The target is an ESX-1 secretion-associated protein from Propionibacteriaceae.

Target sequence: MSEVIQYNVTYFRNHQQHWYDVSERLAEVKNLAVEAEAPDGALWSTLVPGFKETHDHICGLIIESLLQRGTEATKQMGDMLEQTARAYAAAEAENTATADRILDEVGFD

Starting binder: MALSEERRKRLEELAKELEKYADKAGIPEVMIKYPEVALETLDEILEIYEEAGARPEKLLEVVEELKEIFKEALEDAKEIDEFMKRL

Co-folded model of the target and the binder:
């Protein structure tokens, strides 16, 4: 009974940490993508007129919106898993002291 | 030079689709569709580079990493949803 509660709270903790890792990986990809969007200018001068402008616009949308907001959204997922774990522990534990101990032992506190 | 006006117009269409989701960034359902459209757009750009004889190694690395990250995230979100139903 307490072991089941601790297992489920641990499940939420482990997946919270996974989503924080996803968030950090997206932030790292954002830095890499900034370097990737500055290719050799000679390539652009030989392509269809307007291609460079469209390419730069698309990269800006992906780097500045998708990767930035994706980093934020995946972190929010991790925060939501903590909120879920706390609500679960509060609902299922015999008392507040037990809920607090389990949350502390799995690393939320 | 080797690229057709059709590819440029295709990219413009994809950019308009991306703009739709960029204005709505932060909406959970959009975070599934926006990565799909973004990866499709990046694949089109990579095809253009290939036709021009270029191999942009850093862009290839970005695309592969994004595919893996979003695949893992979506699979985990599904697993969590199923776990929650059993609680």

All structures and binding changes here are computed, not measured, and reflect how a structure prediction model scores each variant's interface.

The first variant is D23A+M84L. Binder D23 has no stable contact, while M84, in helix 3, rests against target F12 and T84. The pair is predicted to be neutral, so the starting design remains the reference. Leucine loses T84 but keeps F12, which may be enough.

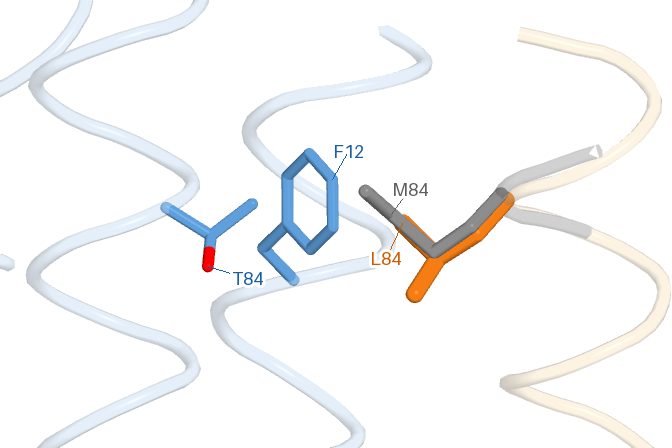
M84L beside target F12 and T84, with the old side chain gray, the new one orange and target residues blue. The close-ups each come from a single predicted structure, whose polar contacts are dashed; the text goes by what most predictions agree on, which may be fewer bonds.

L3V+E5I+E79F+F83M alters both ends of the binder. L3 touches target V48, E5 has no partner, E79 grazes Y11 and H15, and F83 lies against N8, Y11 and F12. Predicted affinity falls. Phenylalanine 79 meets Y11, but valine 3 loses contact, methionine 83 keeps only F12, and binder M84 and L87 lose partners too. The end of helix 3 seems to have loosened.

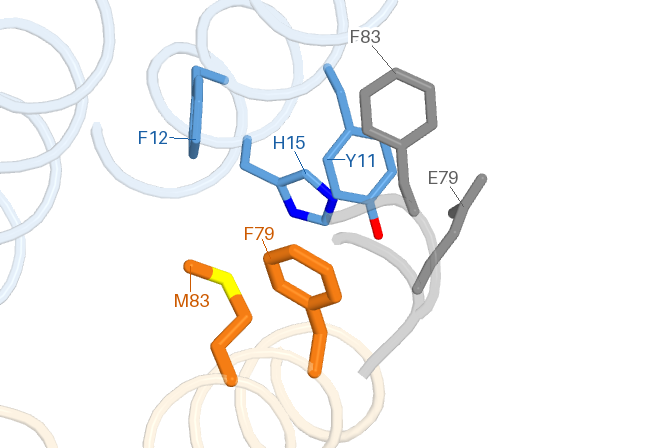
F83M and E79F near target Y11, F12 and H15, with the old binder laid onto the new pose.

In A25G+E61K+D76E+K85R, binder A25 starts against target R69, E61 against L32, and K85 against nothing. D76 hydrogen-bonds to both target H15 and W19. The predicted effect is negative. Glycine gives up R69, and glutamate keeps only the H15 bond, perhaps because it is too long to serve both rings.

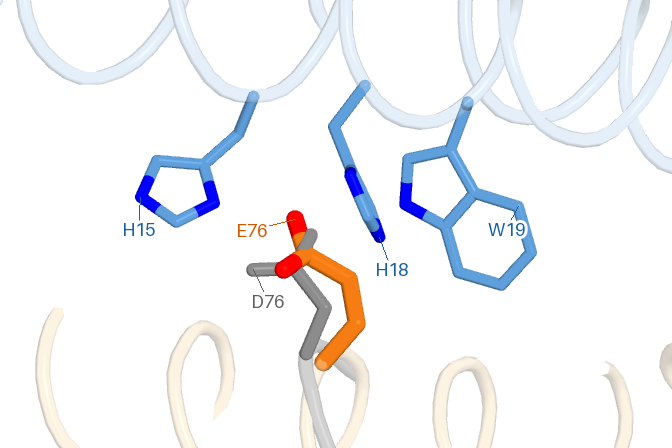
D76E with target H15, H18 and W19.

E5W+L59I changes binder E5, off the interface in helix 1, and L59, which skims target A36 from helix 3. The variant ranks better and becomes the reference. Tryptophan finds no steady partner, but isoleucine nestles against target H55 and C59. The pose shifts, bringing helix 1 against target H57, L61 and L66. The branched isoleucine may seat the binder better, though neither mutation is tested alone.

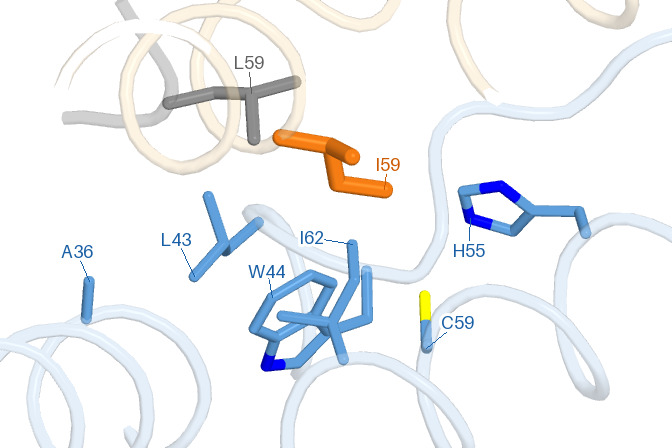
L59I among target A36, W44, H55, C59 and I62.

Next comes A15V+D23Q, both in helix 1. In the reference, A15 touches target L61 and D23 forms a salt bridge with R69. Predicted affinity drops sharply. Valine meets I58 instead, glutamine keeps only a backbone hydrogen bond to R69, and the pose moves. Extra bulk or the lost charge pair could each unseat this helix.

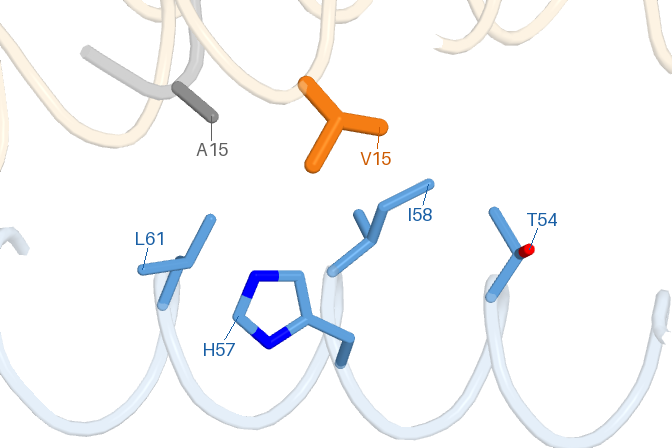
A15V near target T54, H57, I58 and L61, with the old binder laid onto the new pose.

Y34N+A52F+E72T+I80L involves helices 2 and 3. Binder Y34 lies on target G70 and M77 and hydrogen-bonds to the target backbone. A52 touches F51, E72 pairs with R25, and I80 meets H15 and L81. The variant is far inferior by the score. Asparagine 34 has no stable contact, the R25 salt bridge disappears, and leucine 80 loses H15 as the pose shifts. Removing the ring at 34 is one plausible cause among several.

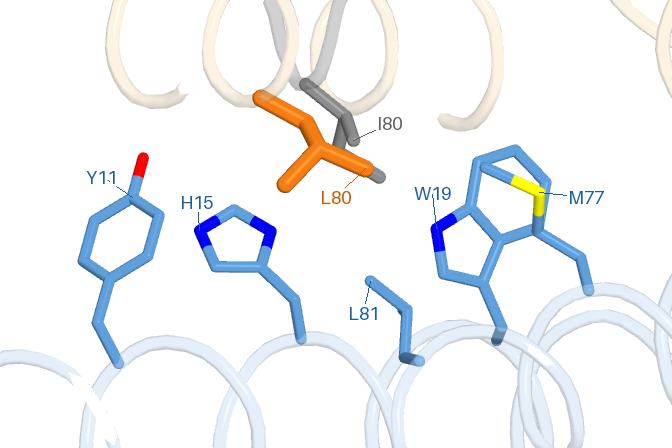
I80L with target Y11, H15, W19, M77 and L81.

L11V+E72Q shortens binder L11, which touches target I58 and L61, and removes the charge that pairs E72 with R25. Predicted affinity holds steady. Valine only brushes L61, but glutamine still hydrogen-bonds to R25, and binder E12 and E19 gain bonds to target H57 and S65. These may offset the losses.

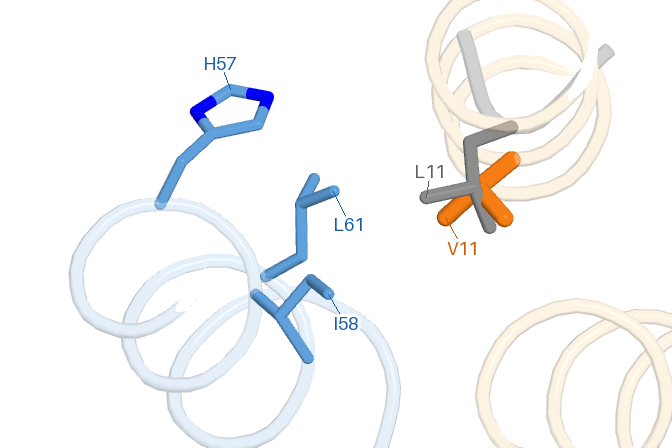
L11V beside target H57, I58 and L61.

A25G+I48T+L66A+I80V trims four binder side chains. A25 touches target A73, Q76 and M77, I48 touches F51 and I58, L66 meets the target's own L66 and L67, and I80 meets H15 and L81. The score hardly moves. Each smaller residue makes less contact, but binder A22, Y34 and T41 find new partners, which may compensate.

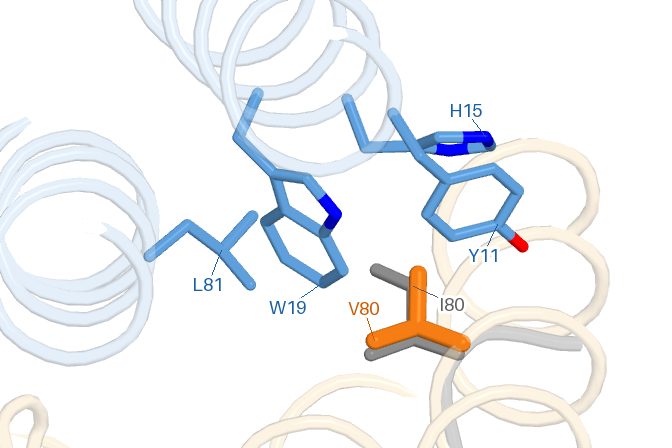
I80V with target Y11, H15, W19 and L81.

L66F+E79K enlarges that same binder leucine and reverses the charge of E79, which hydrogen-bonds to target Y11. The predicted effect is strongly negative. Phenylalanine adds target L26 and lysine has a backbone bond to Y11, but the pose shifts and helix 1 loses target H57 and L61. Since alanine was tolerated at 66, crowding is a reasonable suspect, though the charge reversal may also matter.

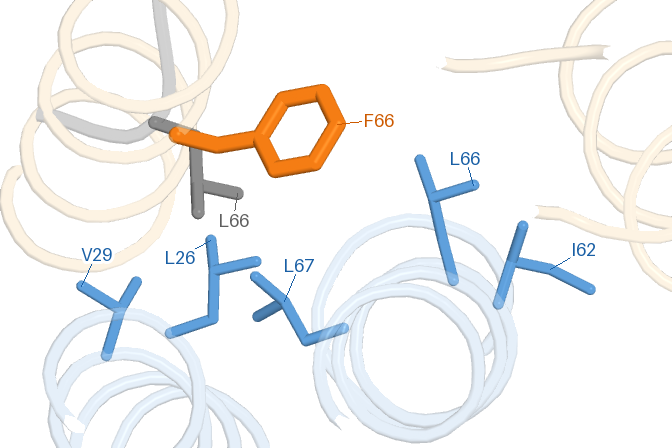
L66F among target L26, V29, I62, L66 and L67.

In M1N+T41M+Y49V+A54V, binder M1 starts out grazing target P49, T41 touches L61, and A54 touches F51. Y49 lies against F51 and I58 and hydrogen-bonds to H55. The set is predicted to be neutral. Positions 1 and 49 lose contact and methionine 41 moves to target L66, while valine 54 reaches W44, V48 and F51. That added nonpolar contact may make up for the tyrosine.

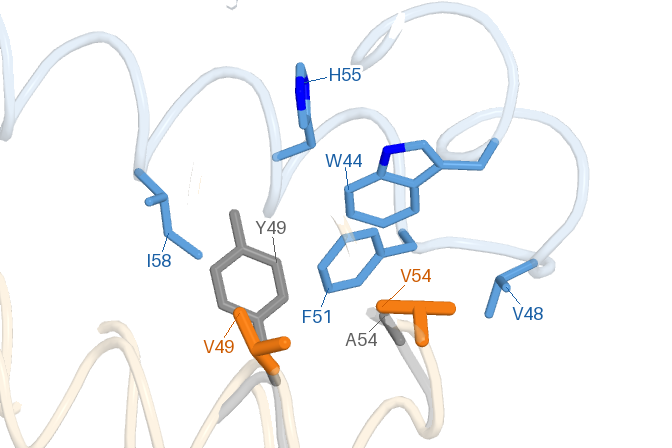
A54V and Y49V near target W44, V48, F51, H55 and I58.

I45W+Y49Q+I69E+A73M replaces that tyrosine along with three nonpolar binder residues. I45 touches target I58 and I62, I69 touches R25 and L26, and A73 touches W19 and V22. The variant ranks far worse. Tryptophan reaches A33 and C59, glutamine bonds to H55, and glutamate pairs with R25, but all in a different pose. The larger residues at 45 and 73 may not fit the previous arrangement.

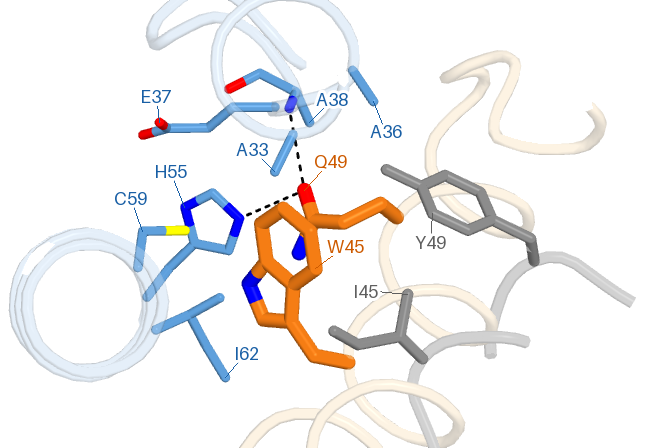
Y49Q and I45W near target A33, A38, H55, C59 and I62, with the old binder laid onto the new pose.

G26D+P56S changes the binder's connecting loops, where G26 skims target M80 and P56 skims H55. It is predicted to be strongly deleterious. Serine reaches target W44 and aspartate touches nothing steadily, while the pose shifts and binder D23 loses its salt bridge to R69. Glycine permits unusual backbone angles and proline restricts them, so these residues may matter mainly for loop shape.

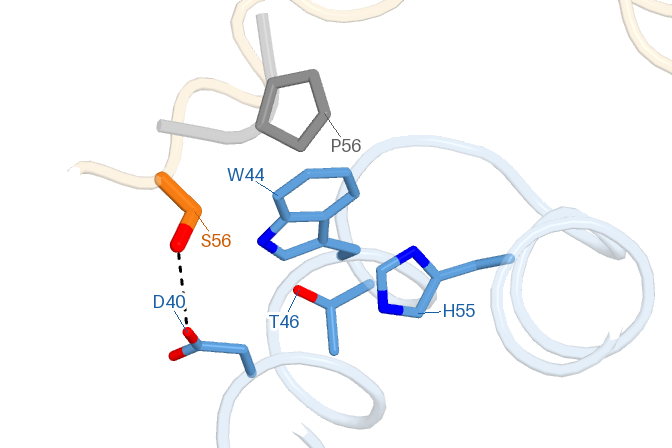
P56S with target D40, W44, T46 and H55.

A22V+G26I+A52L+L87I also replaces that glycine. Binder A22 lightly touches target R69, A73 and Q76, A52 meets F51, and L87 meets N8, F12 and Y88. Predicted affinity falls steeply. Valine 22 gains S65 and L66, but isoleucine 87 loses N8, and the pose shifts, parting binder L11 from target L61. Added bulk around the first loop may be responsible.

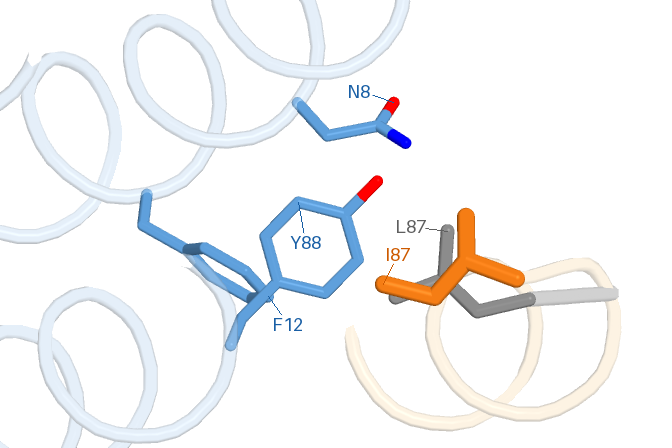
L87I beside target N8, F12 and Y88.

M1N+K24N+Y34F+E79D starts from binder M1 grazing target P49, K24 without a partner, Y34 bonded to the backbone of S65 and G70, and E79 bonded to Y11. The variant is superior by the score and becomes the reference. Phenylalanine keeps G70 and M77 without the hydroxyl, and aspartate holds Y11 with an additional backbone hydrogen bond. Binder L18, A22 and K58 also gain contacts. The ring may settle better without a hydroxyl to satisfy, but the credit cannot be assigned to one mutation.

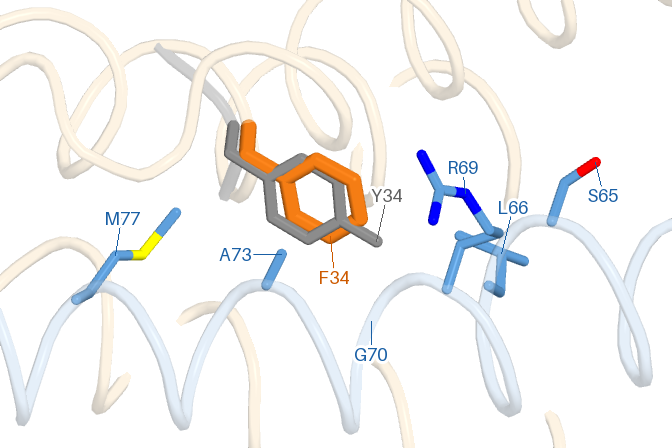
Y34F among target S65, L66, R69, G70, A73 and M77.

L42F+D79Y puts aromatic rings in place of binder L42, which touches target L66, and the Y11-bonded D79. Predicted affinity is essentially unchanged. Phenylalanine keeps L66, while tyrosine only grazes Y11 and binder I80 loses that residue too. The bonds to Y11 therefore seem dispensable here.

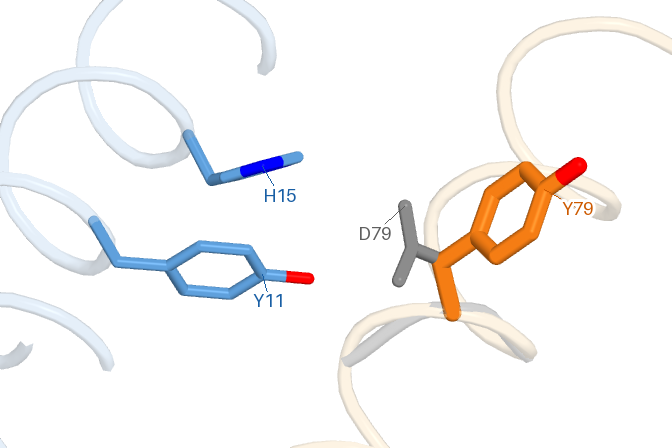
D79Y with target Y11 and H15.

G26I+L42S+Y49I+K58R changes binder G26 near target M80, L42 on L66, Y49 on F51, H55 and I58, and K58 on A36, P39 and D40. It ranks worse. Serine nearly loses L66, isoleucine 49 keeps only I58, and arginine drops P39. Binder I59 also loses A33 and H55. Thinner nonpolar contact could explain the result, as could losing the loop glycine again.

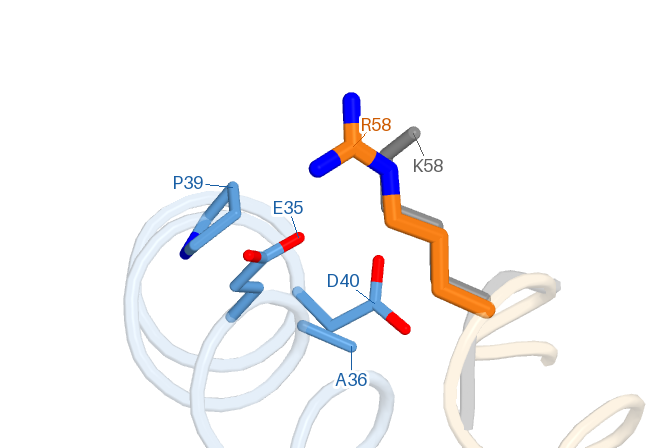
K58R near target E35, A36, P39 and D40.

F34Y+D76E restores the hydroxyl to binder F34, which lies on target G70 and M77, and lengthens D76, bonded to H15 and W19. The predicted effect is strongly negative. Tyrosine bonds to the backbone of target L66 but loses the ring's contacts, and helix 1 gives up several partners. Glutamate again loses the W19 bond. Both changes echo earlier results, so either or both may contribute.

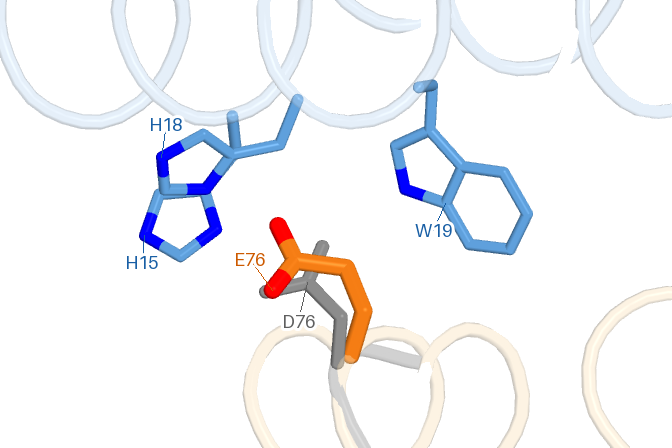
D76E beside target H15, H18 and W19.

The best design carries E5W+L59I and M1N+K24N+Y34F+E79D. It ranks far better than the start, and its predicted interface is confident.

Final binder: NALSWERRKRLEELAKELEKYADNAGIPEVMIKFPEVALETLDEILEIYEEAGARPEKILEVVEELKEIFKEALEDAKDIDEFMKRL

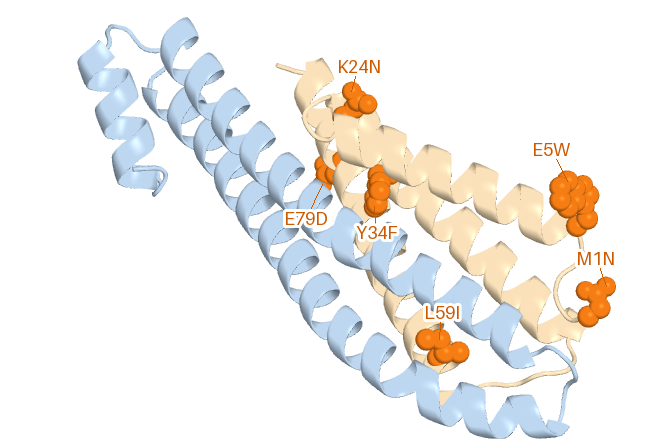
The final complex, with the target pale blue, the binder pale orange and side chains that differ from the start as orange spheres.

The predictions favor a broad, mostly nonpolar interface with side chains of closely fitted size. In the binder's middle, that means phenylalanine at 34 against target G70 and M77, and isoleucines at 45 and 59 against the patch formed by H55, I58, C59 and I62. Along helix 3, I69, A73 and I80 cover target L26, W19 and L81, while F83, M84 and L87 gather around F12.

Among the binder's polar residues, aspartate at 76 has the best support, since it bonds to both target H15 and W19. Acids at 19 and 23 complement target R69. Position 72 can be glutamate or glutamine opposite R25, and the hydrogen bonds from 49 and 79 appear optional.

The predictions argue against glutamate at binder 76, replacing the loop residues G26 and P56, and extra bulk at 15, 22, 45, 66 or 73, though all these were tested alongside other mutations. Several trimmed side chains are tolerated, whereas new contacts from a larger one often come with a displaced binder and lower predicted affinity.